# Shaping a minibinder for a Paenibacillus JAB domain protein

The target is a JAB domain-containing protein from Paenibacillus, and the sequence used here may be a single domain of it. The site in question consists of a helix together with nearby stretches of strand and loop.

The target sequence: MLDSTAASTLSLSPQAYASIVSYCQSQLPNEACGLLASSVTSPSSTLSDNVPLAVDVALPIANVHPEPRHAFTFDPQAWINAYYFMMRTNQSLIGYFHSHPTTAPIPSLSDAAGLPQGTDPVMLIVSFAATQPQLSAYRLLSSAQTWFTLTVAITPEAPIK

The starting design, a minibinder of 63 residues: DREEFLREALEALKKLYDSTGGNYSQAQVEALARLTAEDYGMDEEAVEEALRRFDEFVRRVEQ

A model of the two together, with the target as the first chain:
């Protein structure tokens, strides 16, 4: 049996981490949201088999929810533009992120309802409830309808081979 | 070329379907097809063919 550590860890490059936190902070007091992508994963067939949970690209998407301090809805056009950008640059969709301006980084009922079913999506939550941003990540397992907590790691770039 | 456009456009549209669980608007479907067509230099006839193939895909998976 393969080690489940790769499937239980979400790795963020320092650049992706910085851009996610910076964007989410810039949107306060509103919830921010967007896509998480990987430039190191094959576009389609590898993604459906054993996709590593490594994120090196974050694609912010405008939140167009009518109550944006408390919920998020992806702007449909911005979502399409971001998805097209991923396709053009050979990136693979890994998951989604959004922020909690004032509450802990724990998924709400509305967070689950906003995600596509049947794809076991990954969700990264950035919370500003504490003095420093707190990041938590989850995978929604459609077969169990439960959130599995993922370990969040920031993977430094290492130019040495 | 036209076949590469159709492959890429259909793949993008299928991903939209899978990513949203079918919860998208026709405007989003058309926008994605047209964005792809602009990048490939395709005309509206090619866009309509991509949309038709996507409609077939949706009908097949929703049977």
């Amino acid at each position: 049996m393969l080690d489940s550590t790769a499937a239980s860890t979400l790795s963020l490059s320092p650049q992706a981490y910085a851009s996610i936190v910076s964007y989410c902070q810039s949107q306060l007091p509103n919830e921010a949201c967007g896509l998480l992508a990987s430039s190191v994963t094959s576009p389609s067939s590898t993604l459906s088999d054993n996709v590593p949970l490594a994120v090196d690209v974050a694609l912010p998407i405008a939140n167009v929810h009518p109550e944006p301090r408390h919920a998020f809805t992806f702007d449909p056009q911005a979502w399409i533009n971001a998805y097209y950008f991923m396709m053009r640059t050979n990136q693979s969709l890994i998951g989604y992120f959004h922020s909690h301006p004032t509450t802990a980084p724990i998924p709400s009922l509305s967070d689950a309802a906003g995600l596509p079913q049947g794809t076991d999506p990954v969700m990264l939550i950035v919370s500003f409830a504490a003095t420093q941003p707190q990041l938590s990540a989850y995978r929604l397992l459609s077969s169990a309808q439960t959130w599995f907590t993922l370990t969040v790691a920031i993977t430094p770039e290492a130019p040495i081979k | 070329d036209r076949e590469e456009f159709l492959r890429e456009a259909l793949e993008a549209l299928k991903k939209l379907y899978d990513s949203t669980g079918g919860n998208y608007s026709q405007a989003q479907v058309e926008a994605l097809a047209r964005l792809t067509a602009e990048d490939y230099g395709m005309d509206e006839e090619a866009v309509e063919e991509a949309l038709r193939r996507f409609d077939e895909f949706v009908r097949r998976v929703e049977q």

Every structure and every effect on binding described here is computed rather than measured. Each candidate makes one or two mutations in the working design, meaning the best binder so far. At the outset, the binder cannot be placed on the target with any confidence.

## The binder's helices and the loop between them

Will the target be bound less tightly after Glu11Lys, in the binder's first helix? No, about as tightly, by prediction. The mutation reverses a charge, but neither version has a reliable position on the target, so there are no contacts to compare. Glu11 stays.

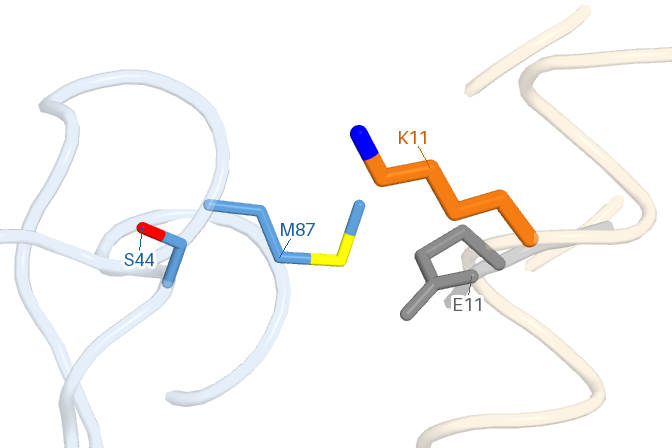
Glu11Lys with the old side chain in gray, the new one in orange, and target residues Ser44 and Met87 in blue. These views use one predicted model apiece and draw its polar contacts as dashes; the text follows the consensus of the predictions, so the two can differ.

Does the binder bind the target better with Ala31Ile, in its second helix? No, it is predicted to bind worse. Isoleucine adds branched, hydrophobic bulk in place of a methyl group. With the complex uncertain both before and after, contacts cannot explain the loss. Ala31 is kept.

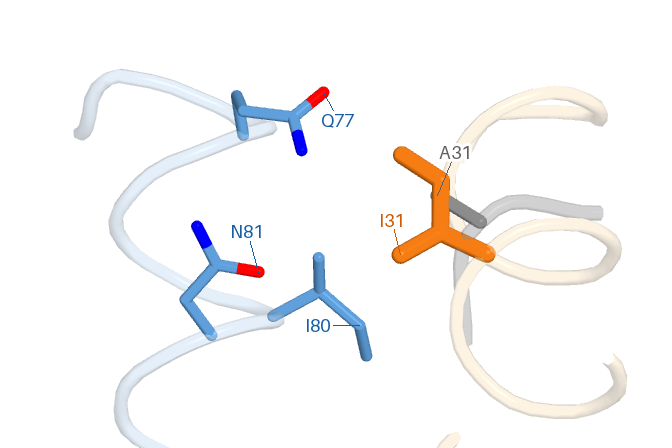
Ala31Ile, shown with Gln77, Ile80 and Asn81 of the target.

Does Asp39Glu, further along the second helix, leave binding unchanged? Yes, computed binding is about the same. The side chain keeps its negative charge and grows by one carbon, and the binder still finds no definite placement. The starting sequence remains the working design.

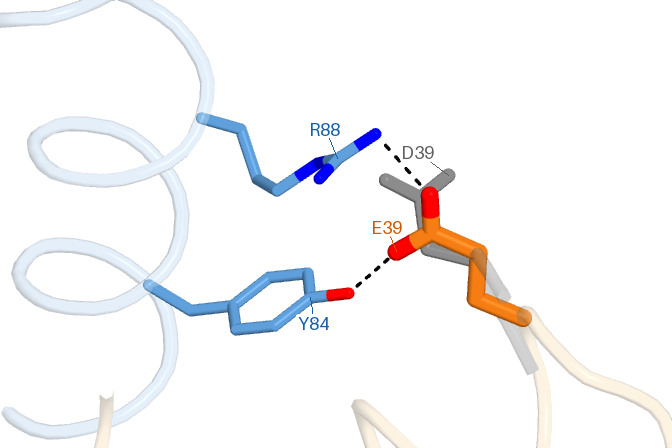
Asp39Glu, shown with the target's Tyr84 and Arg88.

Will the target be held less tightly after Asn23Ser, in the loop between the binder's helices? No, more tightly, according to the prediction. The binder now has a credible position on the target, in which Ser23 just grazes the target's Gln117. So faint a contact hardly explains the gain; the smaller side chain may instead help the loop take a shape that fits. This candidate becomes the working design.

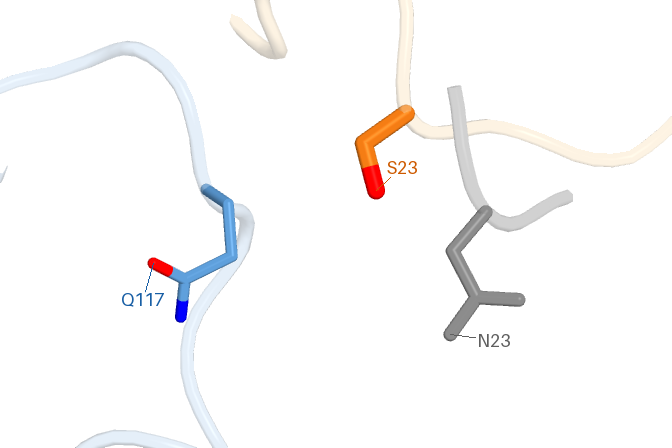
Asn23Ser in the binder's loop, with target residue Gln117.

## Around the target's Trp79 and Ile80

Does the binder do better with Ala12Gly and Leu16Ala together in the first helix? No, predicted binding is far worse. In the working design, Ala12 rests against the target's Met87, and Leu16 nestles among its Trp79, Ile80 and Tyr83. The candidate loses any dependable placement. Both mutations remove nonpolar surface, and glycine also tends to loosen a helix, so either could be responsible. Neither is kept.

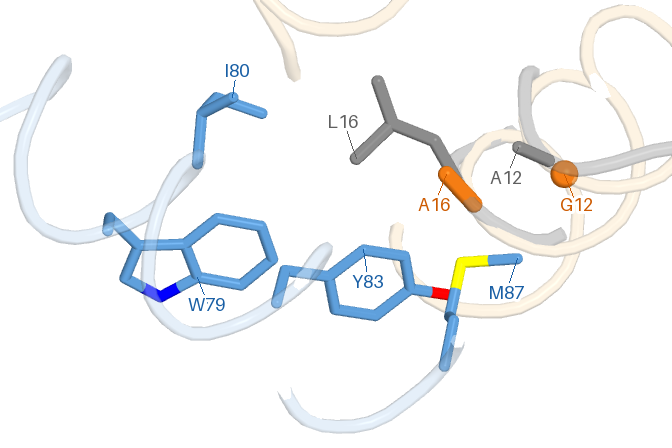
Ala12Gly and Leu16Ala laid onto the earlier design's pose, with target residues Trp79, Ile80, Tyr83 and Met87.

Does Gln28Leu, in the second helix, leave binding as it was? No, modelled binding falls sharply. The binder's Gln28 lies against the target's Pro76 and Ile80 and forms a hydrogen bond to the Pro76 backbone. With leucine, the complex becomes uncertain. Despite its hydrophobic neighbors, this position seems to need a polar tip or a slimmer stem than leucine offers. Gln28 stays.

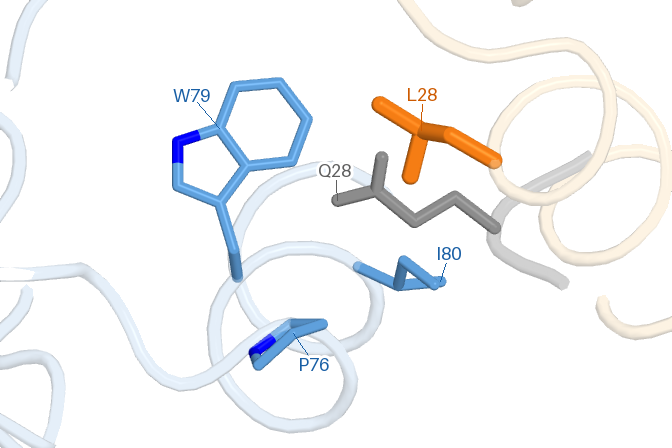
Gln28Leu, shown with the target's Pro76, Trp79 and Ile80.

Will the target be bound less tightly after Leu16Ile in the first helix and Gly21Asp in the loop? Yes, much less tightly in the prediction. Beforehand, the binder's Leu16 fits against the target's Trp79, Ile80 and Tyr83, while its Gly21 skims the target loop at Gln117, Gly118 and Thr119. Afterward, no convincing complex emerges. Isoleucine branches closer to the backbone and may fit poorly, and aspartate may crowd or strain a turn that glycine handles easily. The two effects cannot be separated, and both mutations are dropped.

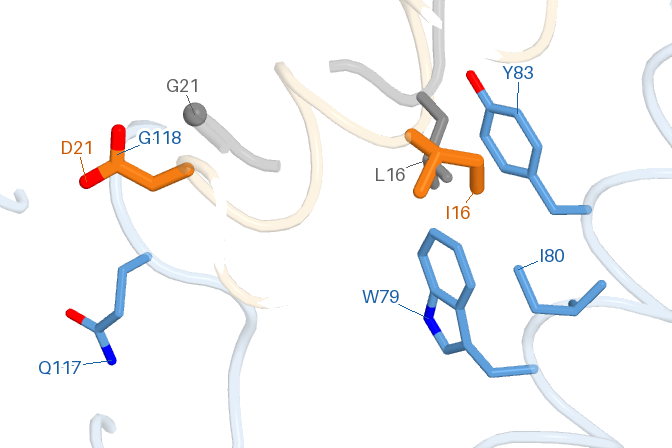
Leu16Ile and Gly21Asp, with target residues Trp79, Ile80, Tyr83, Gln117 and Gly118.

## The second helix and the target's Tyr84

Does the binder bind the target better with Thr36Val? Yes, it is expected to bind better. Thr36, in the binder's second helix, only brushes the target's Tyr84, whereas valine settles against it. The two side chains have nearly the same shape, but valine has a methyl where threonine has a hydroxyl, which probably makes it a better partner for an aromatic ring. Val36 joins the working design.

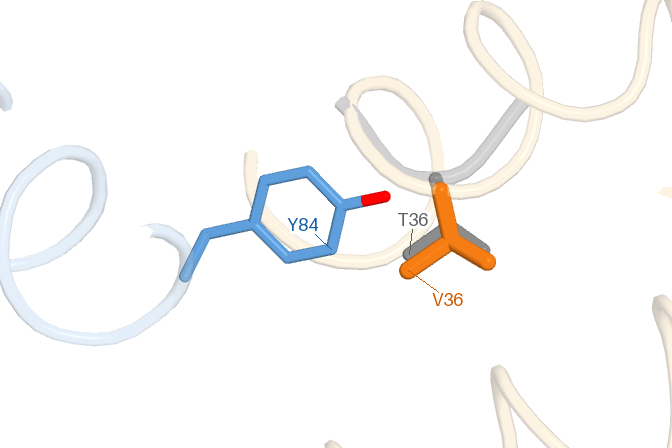
Thr36Val, shown with Tyr84 of the target.

Is binding unchanged when Val36Ala trims that same position? No, predicted binding goes down. Alanine still touches the target's Tyr84, as valine does, but presumably covers less of it. Taken with threonine, this suggests that the position benefits from both nonpolar character and some bulk. Valine is retained.

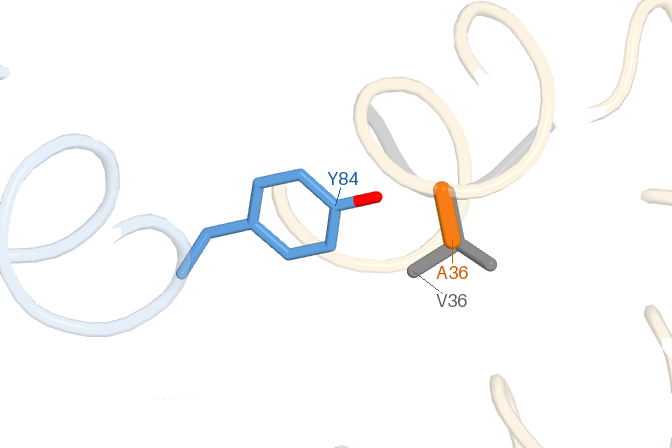
Val36Ala, shown with the target's Tyr84.

Will the target be held less tightly after Leu32Ile, one turn back along the helix? Yes, the computed loss is large. The binder's Leu32 also leans on the target's Tyr84, and with isoleucine the binder can no longer be placed reliably. Because the two residues are isomers, shape is the likely cause: a branch beside the backbone may not fit where leucine does. The mutation is discarded.

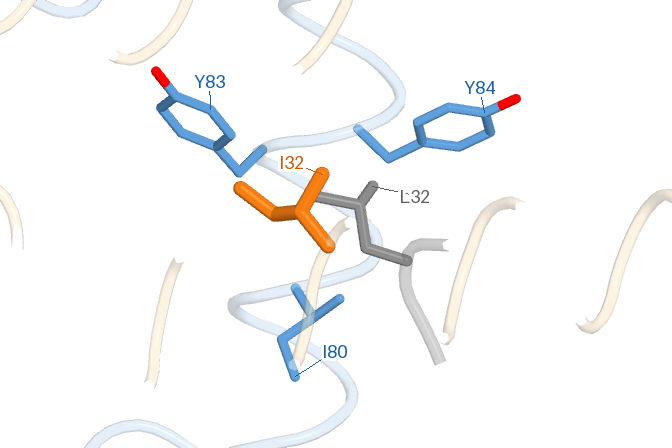
Leu32Ile, with target residues Ile80, Tyr83 and Tyr84.

Does the binder fare better with Leu32Trp? No, it is predicted to fare far worse. Leucine's contact with the target's Tyr84 again gives way to an uncertain complex. Tryptophan offers plenty of hydrophobic surface, but its large, rigid rings may keep the helices from closing up. Hydrophobicity alone appears not to be enough at this position, and Leu32 stays.

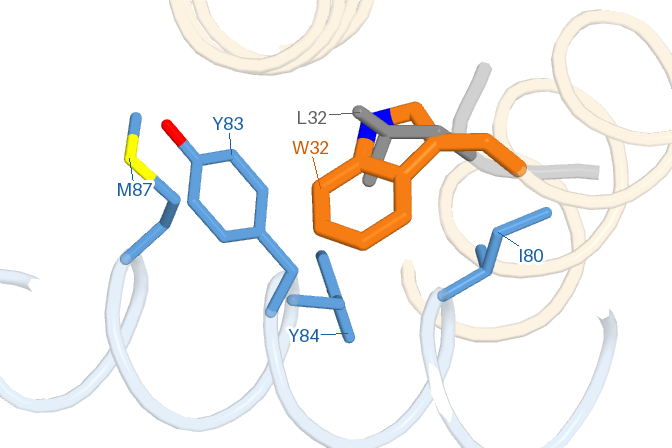
Leu32Trp, with target residues Ile80, Tyr83, Tyr84 and Met87.

## Beside the target's Pro76

Do Gln28Glu and Glu30Arg, both in the second helix, leave binding unchanged? No, modelled binding goes up. The binder's Glu28 keeps glutamine's contacts with the target's Pro76 and Ile80, gives up the hydrogen bond to the Pro76 backbone, and now also meets Trp79. Binder position 30 makes no lasting contact with the target in either form.

The added contact may account for the gain, though Arg30 could contribute by altering the binder's own charge pattern. The result also suggests that the backbone hydrogen bond is dispensable, so its loss alone is unlikely to explain Gln28Leu. What glutamine and glutamate share is a slender stem with a polar end. Both mutations are carried forward.

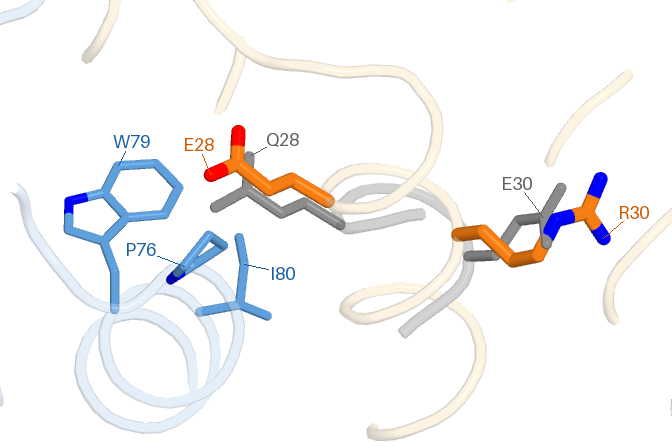
Gln28Glu and Glu30Arg, shown with the target's Pro76, Trp79 and Ile80.

## Around the target's Tyr83

Will the target be bound less tightly after Lys15Phe in the first helix and Ala31Leu in the second? Yes, weaker binding is predicted. The binder's Lys15 uses its backbone to form a hydrogen bond with the target's Tyr83, and Phe15 trades that for packing against Tyr83 and Met87. Ala31 scarcely reaches the target's Ile80, while Leu31 presses on Pro76, Gln77 and Ile80.

More contact, then, need not make a better design. The lost hydrogen bond may matter, or position 31 may have little room, which would agree with Ala31Ile. The working design takes neither mutation.

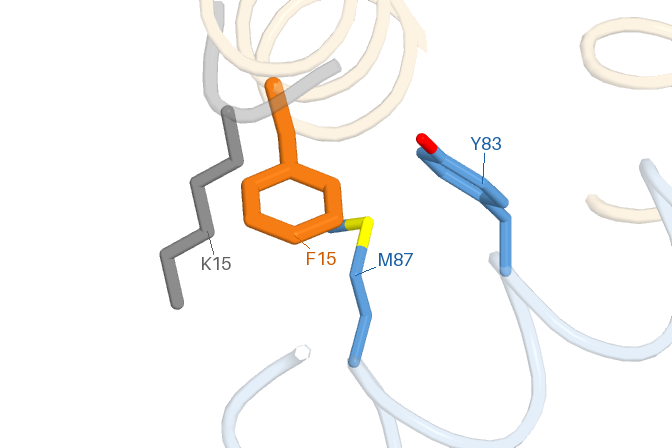
Lys15Phe, with target residues Tyr83 and Met87.

Does the binder bind better with Lys15Arg and Ser19Asp, a turn apart in the first helix? Yes, far better, by prediction. Arg15 keeps the bond from its own backbone to the target's Tyr83, and it also lies along Met87 and forms a hydrogen bond to the backbone of Gln91. Asp19 preserves serine's hydrogen bond and packing with the target's Tyr83 and extends to Leu93.

Other binder residues gain too: the Leu16 backbone now bonds to that same tyrosine, and Leu32 packs against it. The pair seems to seat the binder more snugly around Tyr83, though neither mutation can be credited alone. Both enter the working design.

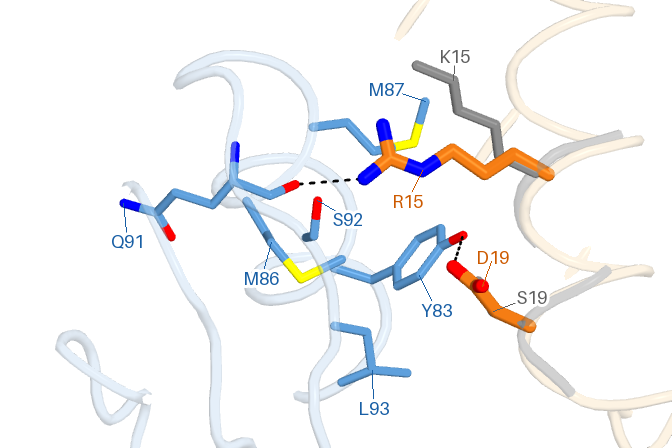
Lys15Arg and Ser19Asp, with the target's Tyr83, Met86, Met87, Gln91, Ser92 and Leu93.

Does Asp19Leu leave binding unchanged? No, computed binding drops. Like aspartate, leucine touches the target's Tyr83 and Leu93, and it adds Trp79 and Pro116, but its side chain cannot form the hydrogen bond to Tyr83. The backbones of the binder's Arg15 and Leu16 also lose their bonds to that tyrosine, and Arg15 loses its bond to the target's Gln91. A polar residue here appears to support a network worth more than the extra hydrophobic contact. Asp19 is kept.

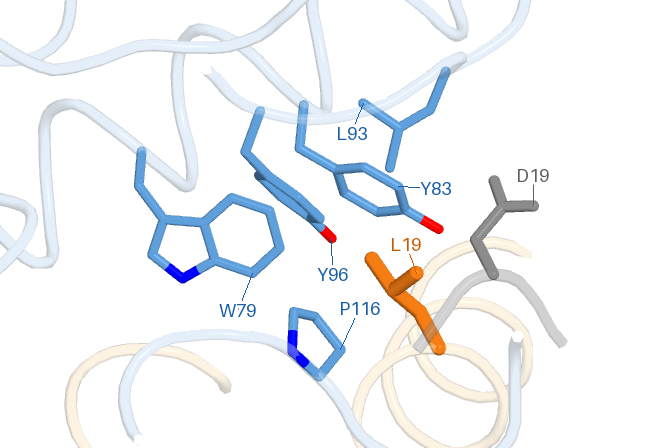
Asp19Leu, with target residues Trp79, Tyr83, Leu93, Tyr96 and Pro116.

## The edges of the second helix

Will the target be held less tightly after Ala27Glu? No, the predicted hold is about equal. Neither alanine nor glutamate at this binder position stays in touch with the target, which probably explains why the added charge matters so little. The working design keeps Ala27.

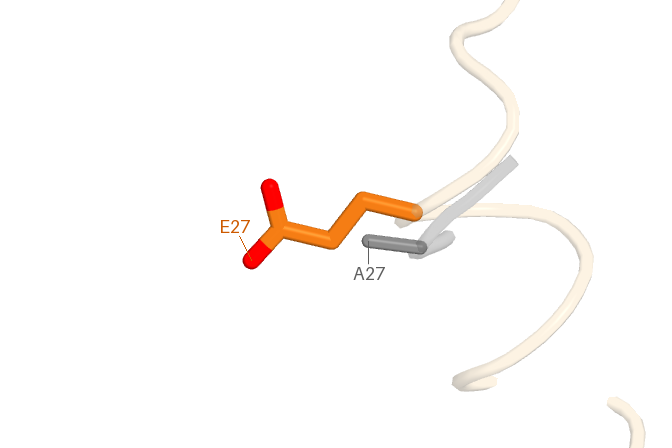
Ala27Glu, with no target residue near enough to be drawn.

Does the binder bind the target better with Asp39Asn? No, it is computed to bind about the same. The binder's Asp39 packs against the target's Tyr84, forms a hydrogen bond with it and makes a salt bridge to Arg88. Neutral asparagine has only glancing contact with either. The contacts do not explain why this costs so little, although exposed salt bridges often contribute less than they appear to. Asp39 stays.

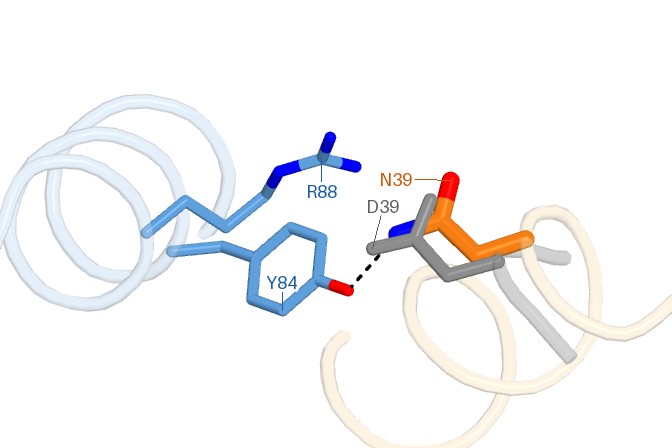
Asp39Asn, shown with Tyr84 and Arg88 of the target.

## The whole interface

The best design overall carries Lys15Arg, Ser19Asp, Asn23Ser, Gln28Glu, Glu30Arg and Thr36Val. It is predicted to bind far better than the starting design, and its interface is modelled with confidence.

Its sequence: DREEFLREALEALKRLYDDTGGSYSQAEVRALARLVAEDYGMDEEAVEEALRRFDEFVRRVEQ

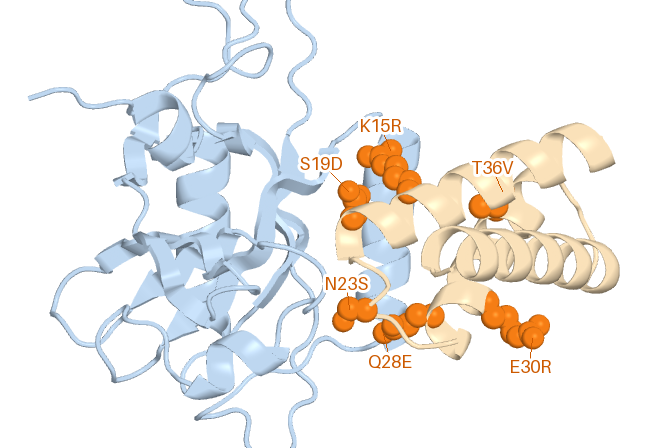
The final complex, with the target in pale blue, the binder in pale orange and the side chains that differ from the start as orange spheres.

The predictions favor a binder that lays closely fitting nonpolar side chains along the target's Trp79, Ile80, Tyr83 and Tyr84. The binder's Leu16 and Leu32 sit at the center, and valine suits position 36 better than threonine or alanine. Its Ala12, Thr20, Ala31 and Leu35 complete the packing, although Thr20 and Leu35 are untested.

Around that core, the predictions favor well-placed polar groups. The binder's Arg15 and Asp19 together build hydrogen bonds to the target's Tyr83 and the Gln91 backbone. In the final model, the binder's Glu28 both packs against the target's Trp79 and forms a hydrogen bond with it, while the small Ser23 rests on the target's Pro116 and bonds to the Gln117 backbone. Charge at binder positions 27 and 39 appears to matter little.

The changes to avoid, on these predictions, are leucine in place of the polar residues at binder positions 19 and 28, isoleucine or tryptophan at 32, and probably extra bulk at 31. Shrinking or reshaping Leu16, replacing Ala12 or Gly21, and putting phenylalanine at 15 are also suspect, though each is tried only as part of a pair. This target seems to want hydrophobic side chains of a particular shape at the center, with hydrogen-bonding partners kept in place around them.